# Meeting an acidic loop: an antibody against a Burkholderia minor tail protein

Asp28 is the residue to look at first. This acid sits in a loop of our target, the minor tail protein from the Burkholderia cepacia complex. Around it lie the flat ring of Trp59 and a nonpolar stretch that includes Leu30, Val37, Leu38 and Pro40. What should an antibody place against such a surface?

Structures and verdicts alike, whether binding rises, falls or holds, are computed here, not measured.

Our binder is an antibody Fv with a heavy and a light chain, each numbered sequentially.

Target: MTLKTSGLDFKRFYNDSKFWHEDTYNDDVLLHVDGRVLSPDADPSGVKDNAVVEIRSGWVDNIPADVAGGADGMSLKNYFLHWQKQQSTATLVVECPREYLEAVIAAVTATGGKVQGSGQ

Starting binder: VH: EVQLVESGGSVVQPGRALRLSCAASGIALYKMDIYWVRQAPGKGLEWLGYIYNDDGDTYYADSVKGRFTISRDNSKNTLYLQMNSLRIEDTAVYYCAKQPNSFRPGENTPPVWGQGTTVTVSS VL: QSVLTQPRSVSGSPGQSVTISCTGTSSDVGNLLFVSWYQQHPGKAPKFMIYDTSKRASGVPDRFSGSKSGNTASLIISGLQAEDEADYYCSSLTNDLTLVFGGGTQLTVL

Here is the predicted structure of the unmutated complex.
Amino acid sequence: MTLKTSGLDFKRFYNDSKFWHEDTYNDDVLLHVDGRVLSPDADPSGVKDNAVVEIRSGWVDNIPADVAGGADGMSLKNYFLHWQKQQSTATLVVECPREYLEAVIAAVTATGGKVQGSGQ
Amino acid sequence: EVQLVESGGSVVQPGRALRLSCAASGIALYKMDIYWVRQAPGKGLEWLGYIYNDDGDTYYADSVKGRFTISRDNSKNTLYLQMNSLRIEDTAVYYCAKQPNSFRPGENTPPVWGQGTTVTVSS
Amino acid sequence: QSVLTQPRSVSGSPGQSVTISCTGTSSDVGNLLFVSWYQQHPGKAPKFMIYDTSKRASGVPDRFSGSKSGNTASLIISGLQAEDEADYYCSSLTNDLTLVFGGGTQLTVL
């Protein structure tokens, strides 16, 4: 199944150092950019922001432990989807008086958020 | 090391079916884009089709579209070429092969080519 | 039949260099994408020599090199040896994700 995205989002993904450590690599990557196969000689940063990028194939190995649920490898399509989902999520640290802690947790949960570090 | 080994070639009559196997070792098959190629006696190389990594999308040459099907069994780490309605011109040595495609340096499964399996279609 | 054109044959003496060309002749392969080169000795399976235009496959001596300019890819073999006598094929990926092969070039080492 082909996954389509914008050139802007693909470049943000490709250049996101949280997703790409020095030993993270991909294999068998085939991309269409505006309907043409991207040459292996091409610099992906030269893709226009408004281009349509299709991820036709690709596999990623040595995935950083904290970005894709602990998976060691997955398809480039699924890796992009994990990255994309993370772009819609914000993480913050809240400091509040103890008497309001339950109310703060309830408000976060009521809006679809998750609370971490609540073992206190 | 990555290896690909074809099997299942035989002598068959026109109109019959035959299934070829490509057993992979050294890497999980679902990580690879793999293709089938054939070489008729005294002729050059002809690409037959691809199977993509992960979800296993397939793409075929016009010469075999509708007659040949590529499939994969990940539990056996084996690729298949199902050949239906065989014709005399399908007589060839059949190979599976992988070549790497990547935009990042310092990686990749090396290119590999199987030893081949011979299919003869004759009356 | 092939949309990639190779010379039918080339020859050279031991120690010399030869170049085998591979030219795209249709719009589908005019840019030559993911060019590979294969060596085939008689009765043997083809062997990868070069992939991605210029990357040597494992175990291939550095006297084999590849390049591309415009719609023509080249396999360059320097320091020719007797064992280099073989058929050589090129391949290119099309924009429709099909793979096409050249017709092959017979290299003779004299």

In this starting model, heavy Lys98 forms a salt bridge with target Asp28, while heavy Asp33 brings a like charge close to it. Each mutant is compared with the running best, which at first is this design.

## 1. Heavy 30, 33 and 102

Would the mutant with heavy tyrosine 30 to asparagine, aspartate 33 to asparagine and serine 102 to alanine bind the target less well than the running best?

Result: Yes, less well, by prediction; the running best stays. Before, heavy Tyr30 packs on target Trp59, Asp33 hydrogen-bonds to Asp28 and Ser57, and Ser102 hydrogen-bonds to Asn26. The mutant's pose is too uncertain to read new contacts. Losing the aromatic ring opposite Trp59 probably hurts, but three replacements share the blame.

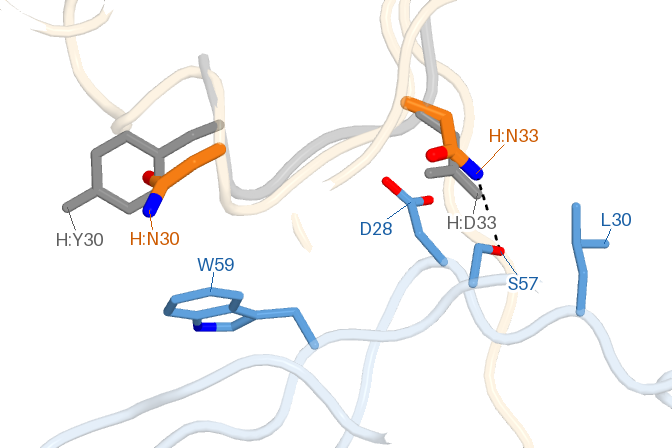
Heavy tyrosine 30 to asparagine and aspartate 33 to asparagine near target Asp28, Leu30, Ser57 and Trp59, with old side chains gray, new ones orange and target residues blue. Here and below, any dashes link polar atoms that lie close in one sampled model; a bond that most other predictions lack is treated as absent in the text.

## 2. Heavy 33 and 103, light 34

We would like to know whether the mutant with heavy aspartate 33 to valine, heavy phenylalanine 103 to arginine and light phenylalanine 34 to serine should be considered a downgrade from the running best.

Result: Yes, a predicted downgrade, not carried forward. Val33 loses the hydrogen bond to target Ser57. Arg103 gains hydrogen bonds to the backbone of Leu38, Ser39 and Ala42, but gives up packing on Leu31 and Leu38. Light Phe34 had packed on Leu30 and Pro40; Ser34 finds no lasting contact. Polar groups plausibly suit this nonpolar patch poorly.

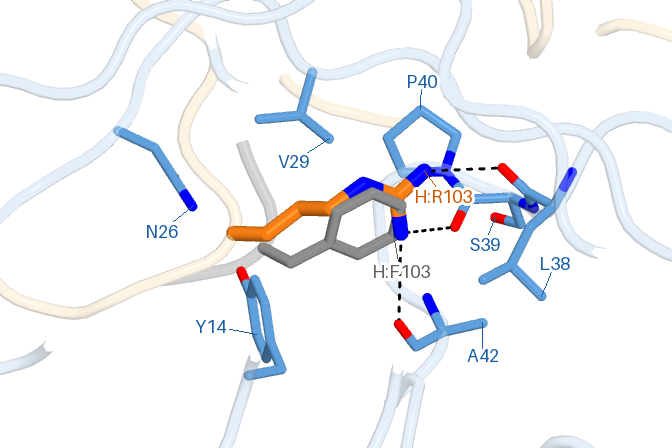
Heavy phenylalanine 103 to arginine, with target Tyr14, Val29, Leu38, Ser39 and Pro40.

## 3. Heavy 55, 102 and 107

Would heavy aspartate 55 to isoleucine, serine 102 to histidine and glutamate 107 to tryptophan disrupt binding to the target?

Result: Yes, binding is predicted to weaken, and the running best is kept. Asp55 had a salt bridge with target Lys77, Ser102 hydrogen bonds to Asn26, and Glu107 packing on Tyr25. The new arrangement cannot be trusted in detail. Still, isoleucine has no charge to offer Lys77, a likely part of the loss.

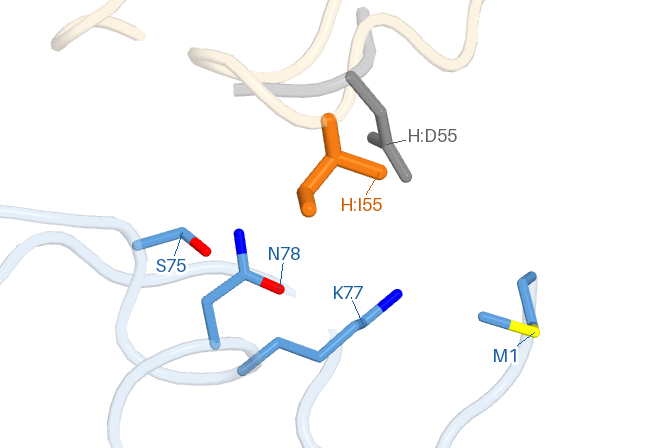
Heavy aspartate 55 to isoleucine beside target Met1, Ser75 and Lys77.

## 4. Heavy 54 and light 34

Is this binder improved by heavy aspartate 54 to glutamate with light phenylalanine 34 to glycine?

Result: It appears not; predicted binding worsens greatly, and neither replacement is kept. Asp54 hydrogen-bonds to and packs on target Ser75, while light Phe34 packs on Leu30 and Pro40. No dependable new contacts emerge from the model. Glycine has no side chain to fill phenylalanine's place, which probably matters, though the pair leaves glutamate's share unknown.

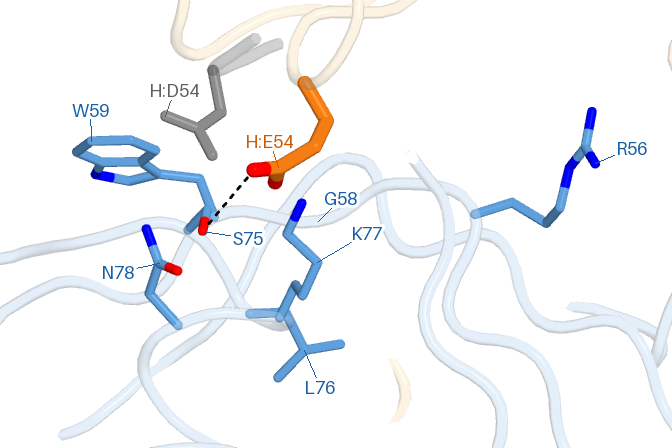
Heavy aspartate 54 to glutamate, shown with target Gly58, Ser75 and Lys77.

## 5. Heavy 31 and 101

What is the expected binding outcome of heavy lysine 31 to valine and asparagine 101 to histidine, relative to the running best?

Result: Likely much impaired, so the running best is unchanged. Lys31 packs on target Trp59 and forms a salt bridge with Asp61; Asn101 hydrogen-bonds with Asp28 and Val29 through its backbone. The replacements' own contacts remain unclear. Uncharged valine cannot keep the salt bridge, a plausible cost, but histidine may contribute too.

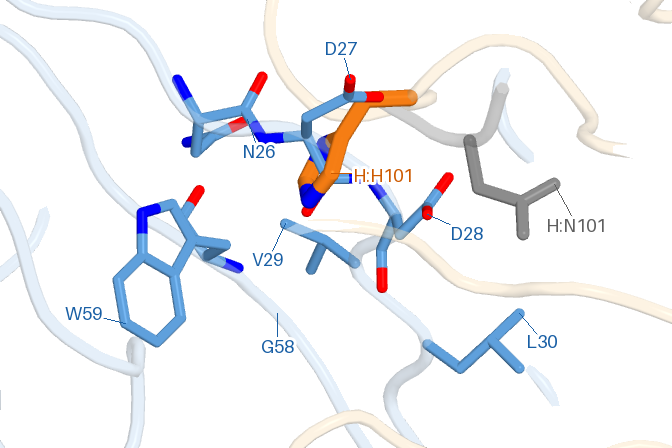
Heavy asparagine 101 to histidine, the mutant laid onto the earlier design's pose, near target Asp28, Val29 and Leu30.

## 6. Heavy 103 and light 97

Would the mutant with heavy phenylalanine 103 to leucine and light leucine 97 to phenylalanine bind less well than the running best?

Result: No, about as well, by prediction; the running best stays. Leu103 loses packing on target Leu38, Ser39 and Pro40 but adds Tyr14. Light Phe97 keeps His32 and Arg56 and adds Leu30, Leu31 and Val37. Both replacements stay nonpolar, so gains and losses may roughly cancel.

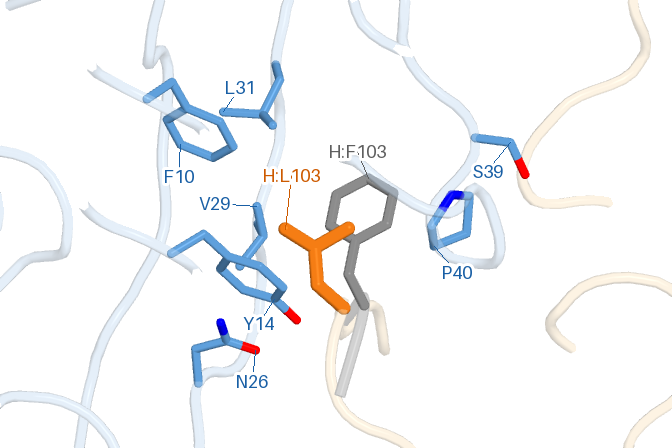
Heavy phenylalanine 103 to leucine among target Tyr14, Val29, Leu31 and Pro40.

## 7. Heavy 52 and light 33

Should the mutant with heavy tyrosine 52 to phenylalanine and light leucine 33 to tyrosine be considered a downgrade from the running best?

Result: No, a large predicted upgrade; both replacements are carried forward. Phe52 keeps tyrosine's packing on target Leu30 and Ser57. Light Tyr33 still packs on Val37 but loses Ser39. Elsewhere, heavy Asn53 gains a hydrogen bond to the backbone of Asp28. These modest shifts do not explain so large a gain, nor say which replacement drives it.

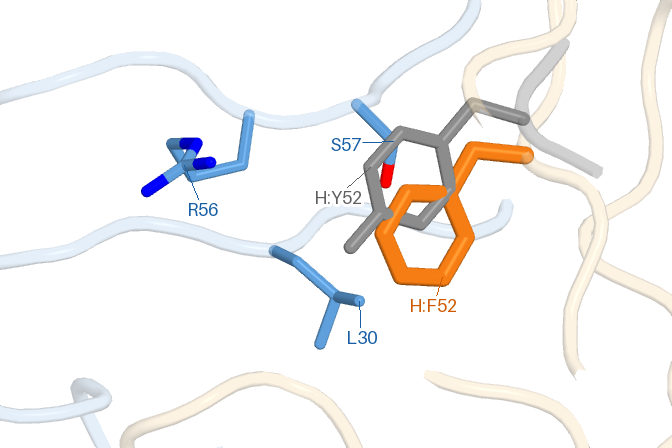
Heavy tyrosine 52 to phenylalanine against target Leu30, Arg56 and Ser57.

## 8. Heavy 59 and 103

Would heavy tyrosine 59 to histidine and phenylalanine 103 to lysine disrupt binding to the target?

Result: Yes, binding is predicted to weaken; the running best stands. Tyr59's hydrogen bond to target Arg56 fades to a glancing contact. Lys103 holds on to Val29 and hydrogen-bonds to the backbone of Leu38 and Ser39, but drops Tyr14, Leu31 and Pro44. As with arginine 103, a charged chain probably fits these nonpolar neighbors poorly.

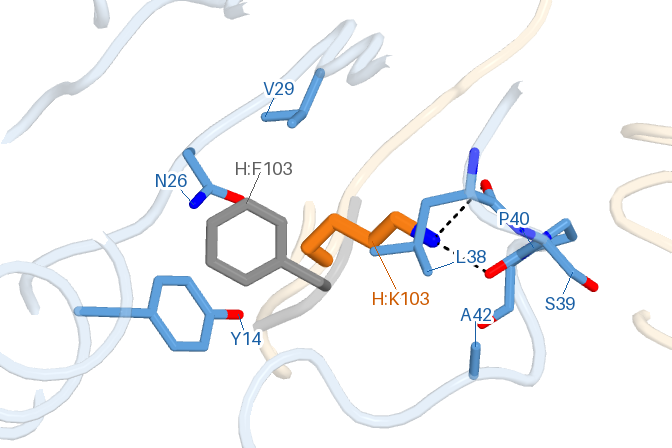
Heavy phenylalanine 103 to lysine, with target Tyr14, Val29, Leu38 and Ser39.

## 9. Heavy 30 and 33

Is this binder improved by heavy tyrosine 30 to aspartate and aspartate 33 to serine?

Result: It appears not; predicted binding worsens greatly, and the running best is kept. Asp30 only grazes target Trp59, where Tyr30 packed. Ser33 retains hydrogen bonds to Asp28 and Ser57 but not the packing on Asp28. The missing aromatic ring at 30 is a likely cost, though the two replacements are not separated.

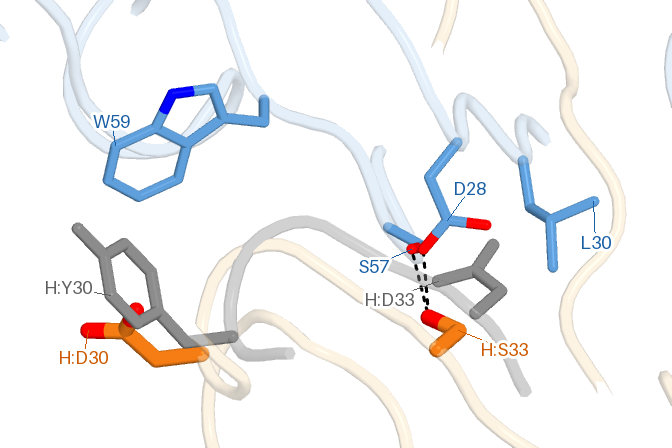
Heavy tyrosine 30 to aspartate and aspartate 33 to serine near target Asp28, Ser57 and Trp59.

## 10. Heavy 108 and light 95

What is the expected binding outcome of heavy asparagine 108 to isoleucine and light asparagine 95 to tyrosine, relative to the running best?

Result: Likely impaired, and neither is adopted. Ile108 packs on target Asp27, where Asn108 had no firm contact. Light Tyr95 keeps its backbone hydrogen bond to His32 and its packing on Arg36, but loses the side-chain hydrogen bond to Val37's backbone. That lost bond may explain part of the decline.

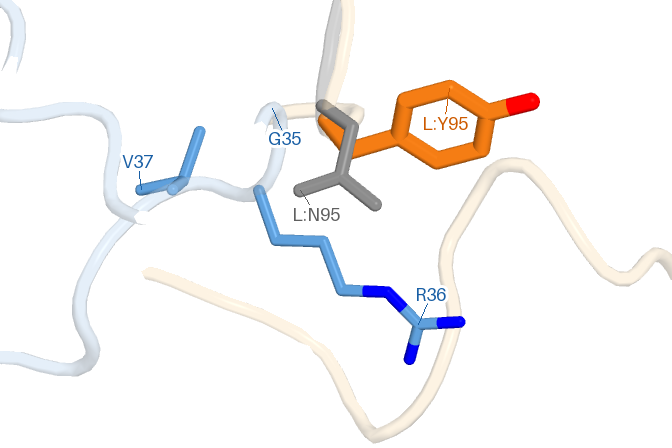
Light asparagine 95 to tyrosine beside target Gly35, Arg36 and Val37.

## 11. Heavy 52 and light 33

Would the mutant with heavy phenylalanine 52 to leucine and light tyrosine 33 to serine bind less well than the running best?

Result: No, about as well, by prediction; the running best does not change. Leu52 keeps target Ser57 but loses Leu30, and light Ser33 hardly reaches Val37. Heavy Arg104 gains packing on Asn26, while Asn101 loses a backbone hydrogen bond to Asp28. On contacts alone we might expect a loss, so the tie is unexplained.

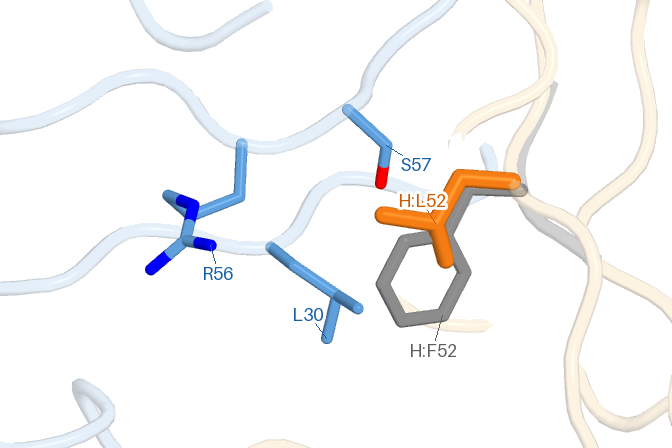
Heavy phenylalanine 52 to leucine near target Leu30, Arg56 and Ser57.

## 12. Heavy 104 and light 93

Should the mutant with heavy arginine 104 to leucine and light leucine 93 to phenylalanine be considered a downgrade from the running best?

Result: Yes, a predicted downgrade, set aside. Leu104 leaves target Trp20 for Phe10, Tyr14, Asn26 and Val29. Light Phe93 loses Val37 and only brushes Leu30. Meanwhile heavy Asn53 and Asn101 lose hydrogen bonds to Asp28, perhaps more than the new packing repays.

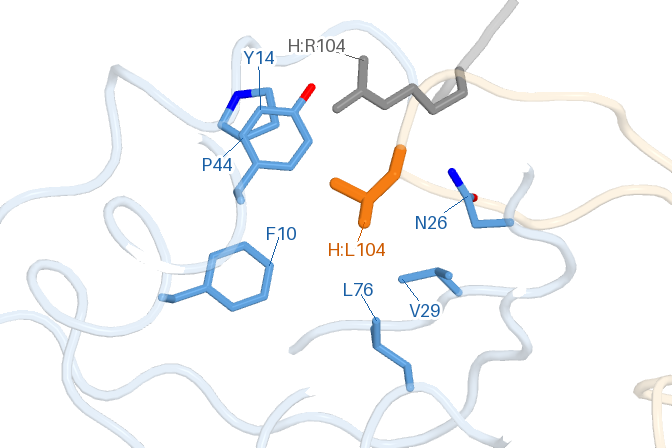
Heavy arginine 104 to leucine, the old binder laid onto the new pose, around target Phe10, Tyr14, Asn26 and Val29.

## 13. Heavy 33 and 109

Would heavy aspartate 33 to asparagine and threonine 109 to serine disrupt binding to the target?

Result: No, they are predicted to enhance it, and both join the running best. Asn33 preserves the contacts with target Asp28 and Ser57 and adds a side-chain hydrogen bond to Asp28's backbone. Ser109 keeps its bond to Asp27 and adds one from its backbone. Removing a negative charge beside Asp28 plausibly helps, though serine 109 may share the credit.

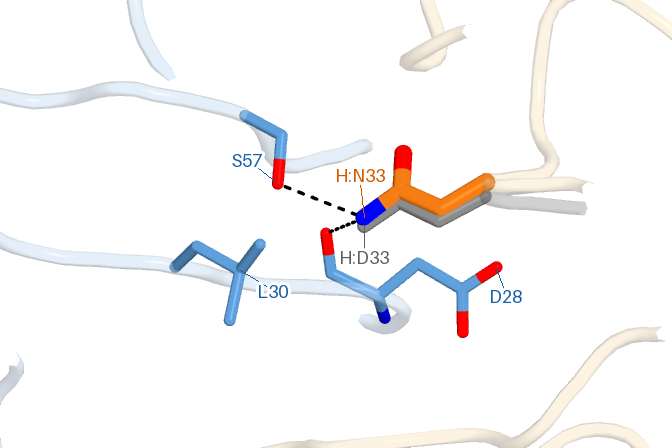
Heavy aspartate 33 to asparagine facing target Asp28, Leu30 and Ser57.

## 14. Heavy 102, 105 and 107

Is this binder improved by heavy serine 102 to alanine, proline 105 to alanine and glutamate 107 to proline?

Result: It appears so, by prediction; all three are carried forward. Ala102 gives up hydrogen bonds to target Asn26 and packs on Pro40. Ala105 just touches Tyr25, while Pro107 packs on it more firmly than Glu107 did. Heavy Asn101 gains a hydrogen bond to Asn26's backbone. Small nonpolar contacts may help, but the credit cannot be divided.

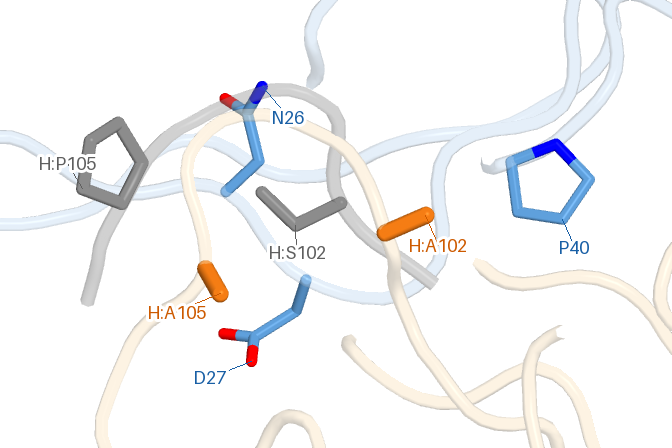
Heavy serine 102 to alanine and proline 105 to alanine, with target Asn26, Asp27 and Pro40.

## 15. Heavy 103 and 104, light 97

What is the expected binding outcome of heavy phenylalanine 103 to tryptophan, heavy arginine 104 to tyrosine and light leucine 97 to phenylalanine, relative to the running best?

Result: Likely impaired; the running best stays. Trp103 gains target Tyr14 but loses Leu38 and Pro44. Tyr104 keeps Tyr14 and Trp20 but not its packing on Asn26. Light Phe97 again broadens its packing. Heavy Asn53 loses hydrogen bonds to the backbone of Asp27 and Asp28, and Tyr59 loses Arg56, which may outweigh the gains.

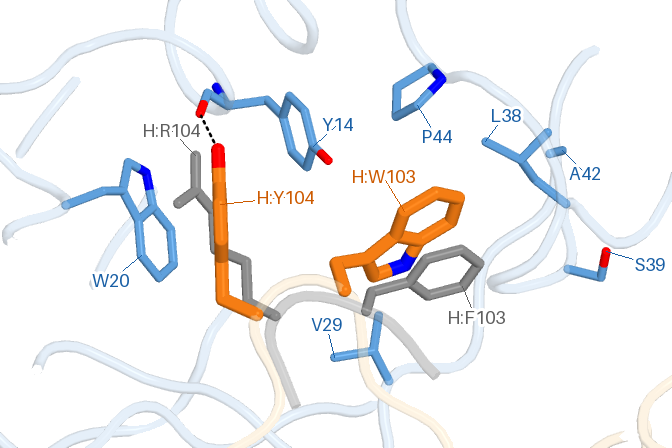
Heavy phenylalanine 103 to tryptophan and arginine 104 to tyrosine near target Tyr14, Trp20, Val29 and Pro44.

## 16. Heavy 99 and light 97

Would the mutant with heavy glutamine 99 to valine and light leucine 97 to glutamate bind less well than the running best?

Result: Yes, far less well, by prediction, and neither is kept. Val99 loses Gln99's packing on target Leu30. Light Glu97 actually gains a salt bridge with Arg56 and a hydrogen bond to His32. Heavy Asn53 and Asn101 lose hydrogen bonds to Asp27 and Asn26, but the contacts do not fully account for so large a drop.

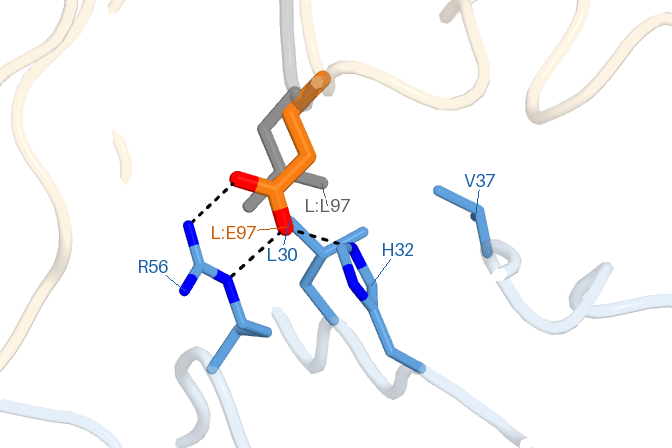
Light leucine 97 to glutamate among target Leu30, His32, Val37 and Arg56.

## 17. Heavy 59 and light 93

Should the mutant with heavy tyrosine 59 to histidine and light leucine 93 to tyrosine be considered a downgrade from the running best?

Result: Yes, a predicted downgrade, not adopted. His59 loses the hydrogen bond to target Arg56 and finds no lasting contact. Light Tyr93 keeps Leu30 but loses Val37, although light Leu97 now reaches both. Losing the Arg56 bond is a plausible cost, as it was when histidine 59 came with lysine 103.

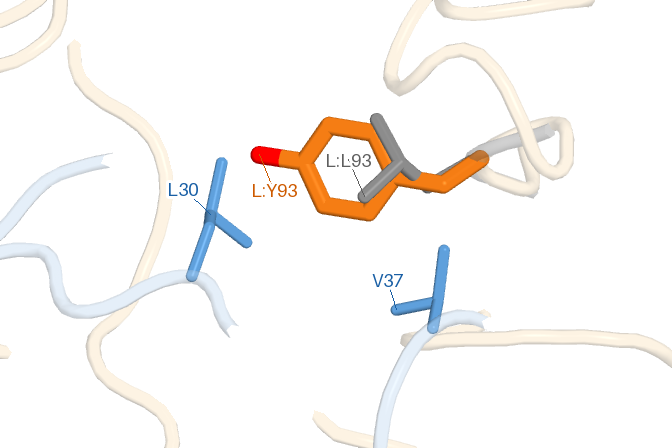
Light leucine 93 to tyrosine beside target Leu30 and Val37.

## The final design

The overall best is the mutant from trial 14, predicted to bind far better than the start. It carries heavy Phe52, Asn33, Ser109, Ala102, Ala105 and Pro107, and light Tyr33.

Final binder: VH: EVQLVESGGSVVQPGRALRLSCAASGIALYKMNIYWVRQAPGKGLEWLGYIFNDDGDTYYADSVKGRFTISRDNSKNTLYLQMNSLRIEDTAVYYCAKQPNAFRAGPNSPPVWGQGTTVTVSS VL: QSVLTQPRSVSGSPGQSVTISCTGTSSDVGNLYFVSWYQQHPGKAPKFMIYDTSKRASGVPDRFSGSKSGNTASLIISGLQAEDEADYYCSSLTNDLTLVFGGGTQLTVL

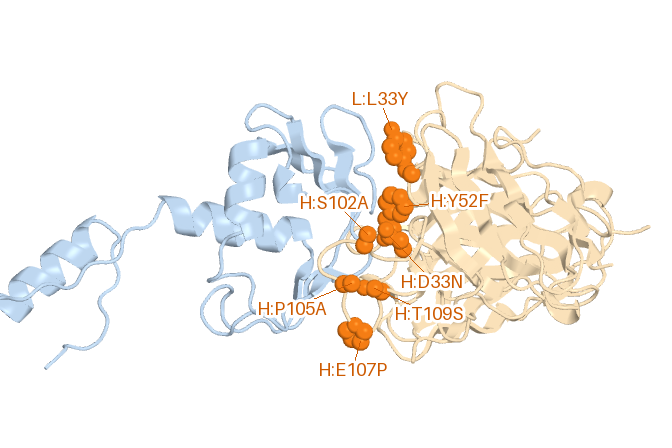
The whole final complex, target pale blue and binder pale orange, with side chains that differ from the start as orange spheres.

## What this target wants from a binder

Around target Asp28, the predictions favor a neutral hydrogen-bonding residue at heavy 33. Asparagine does well alongside serine 109, yet fares badly when Tyr30 is lost too, so company matters. Heavy Lys98 supplies the opposite charge, and heavy Asn53 and Asn101 add hydrogen bonds nearby.

Against Trp59, keep aromatic Tyr30: both polar substitutes come with losses. Lys31 to Asp61 and Asp55 to Lys77 are charge pairs worth preserving, and Tyr59 is worth keeping for Arg56.

For the nonpolar patch, the predictions favor phenylalanine at heavy 103, with leucine tolerated in one pairing; arginine, lysine and tryptophan all appear in weaker mutants. Light Phe34 should stay large and nonpolar, and light Leu93 and Leu97 are safe choices. Heavy Phe52 and light Tyr33 arrive with a large gain, yet leucine and serine there score a tie, so neither looks strictly required.

What should we avoid? Chiefly, charge in the nonpolar patch, lost aromatic packing on Trp59, and trading away hydrogen bonds near Asp28 for extra bulk. Most replacements were tested together, so these remain leanings, not laws.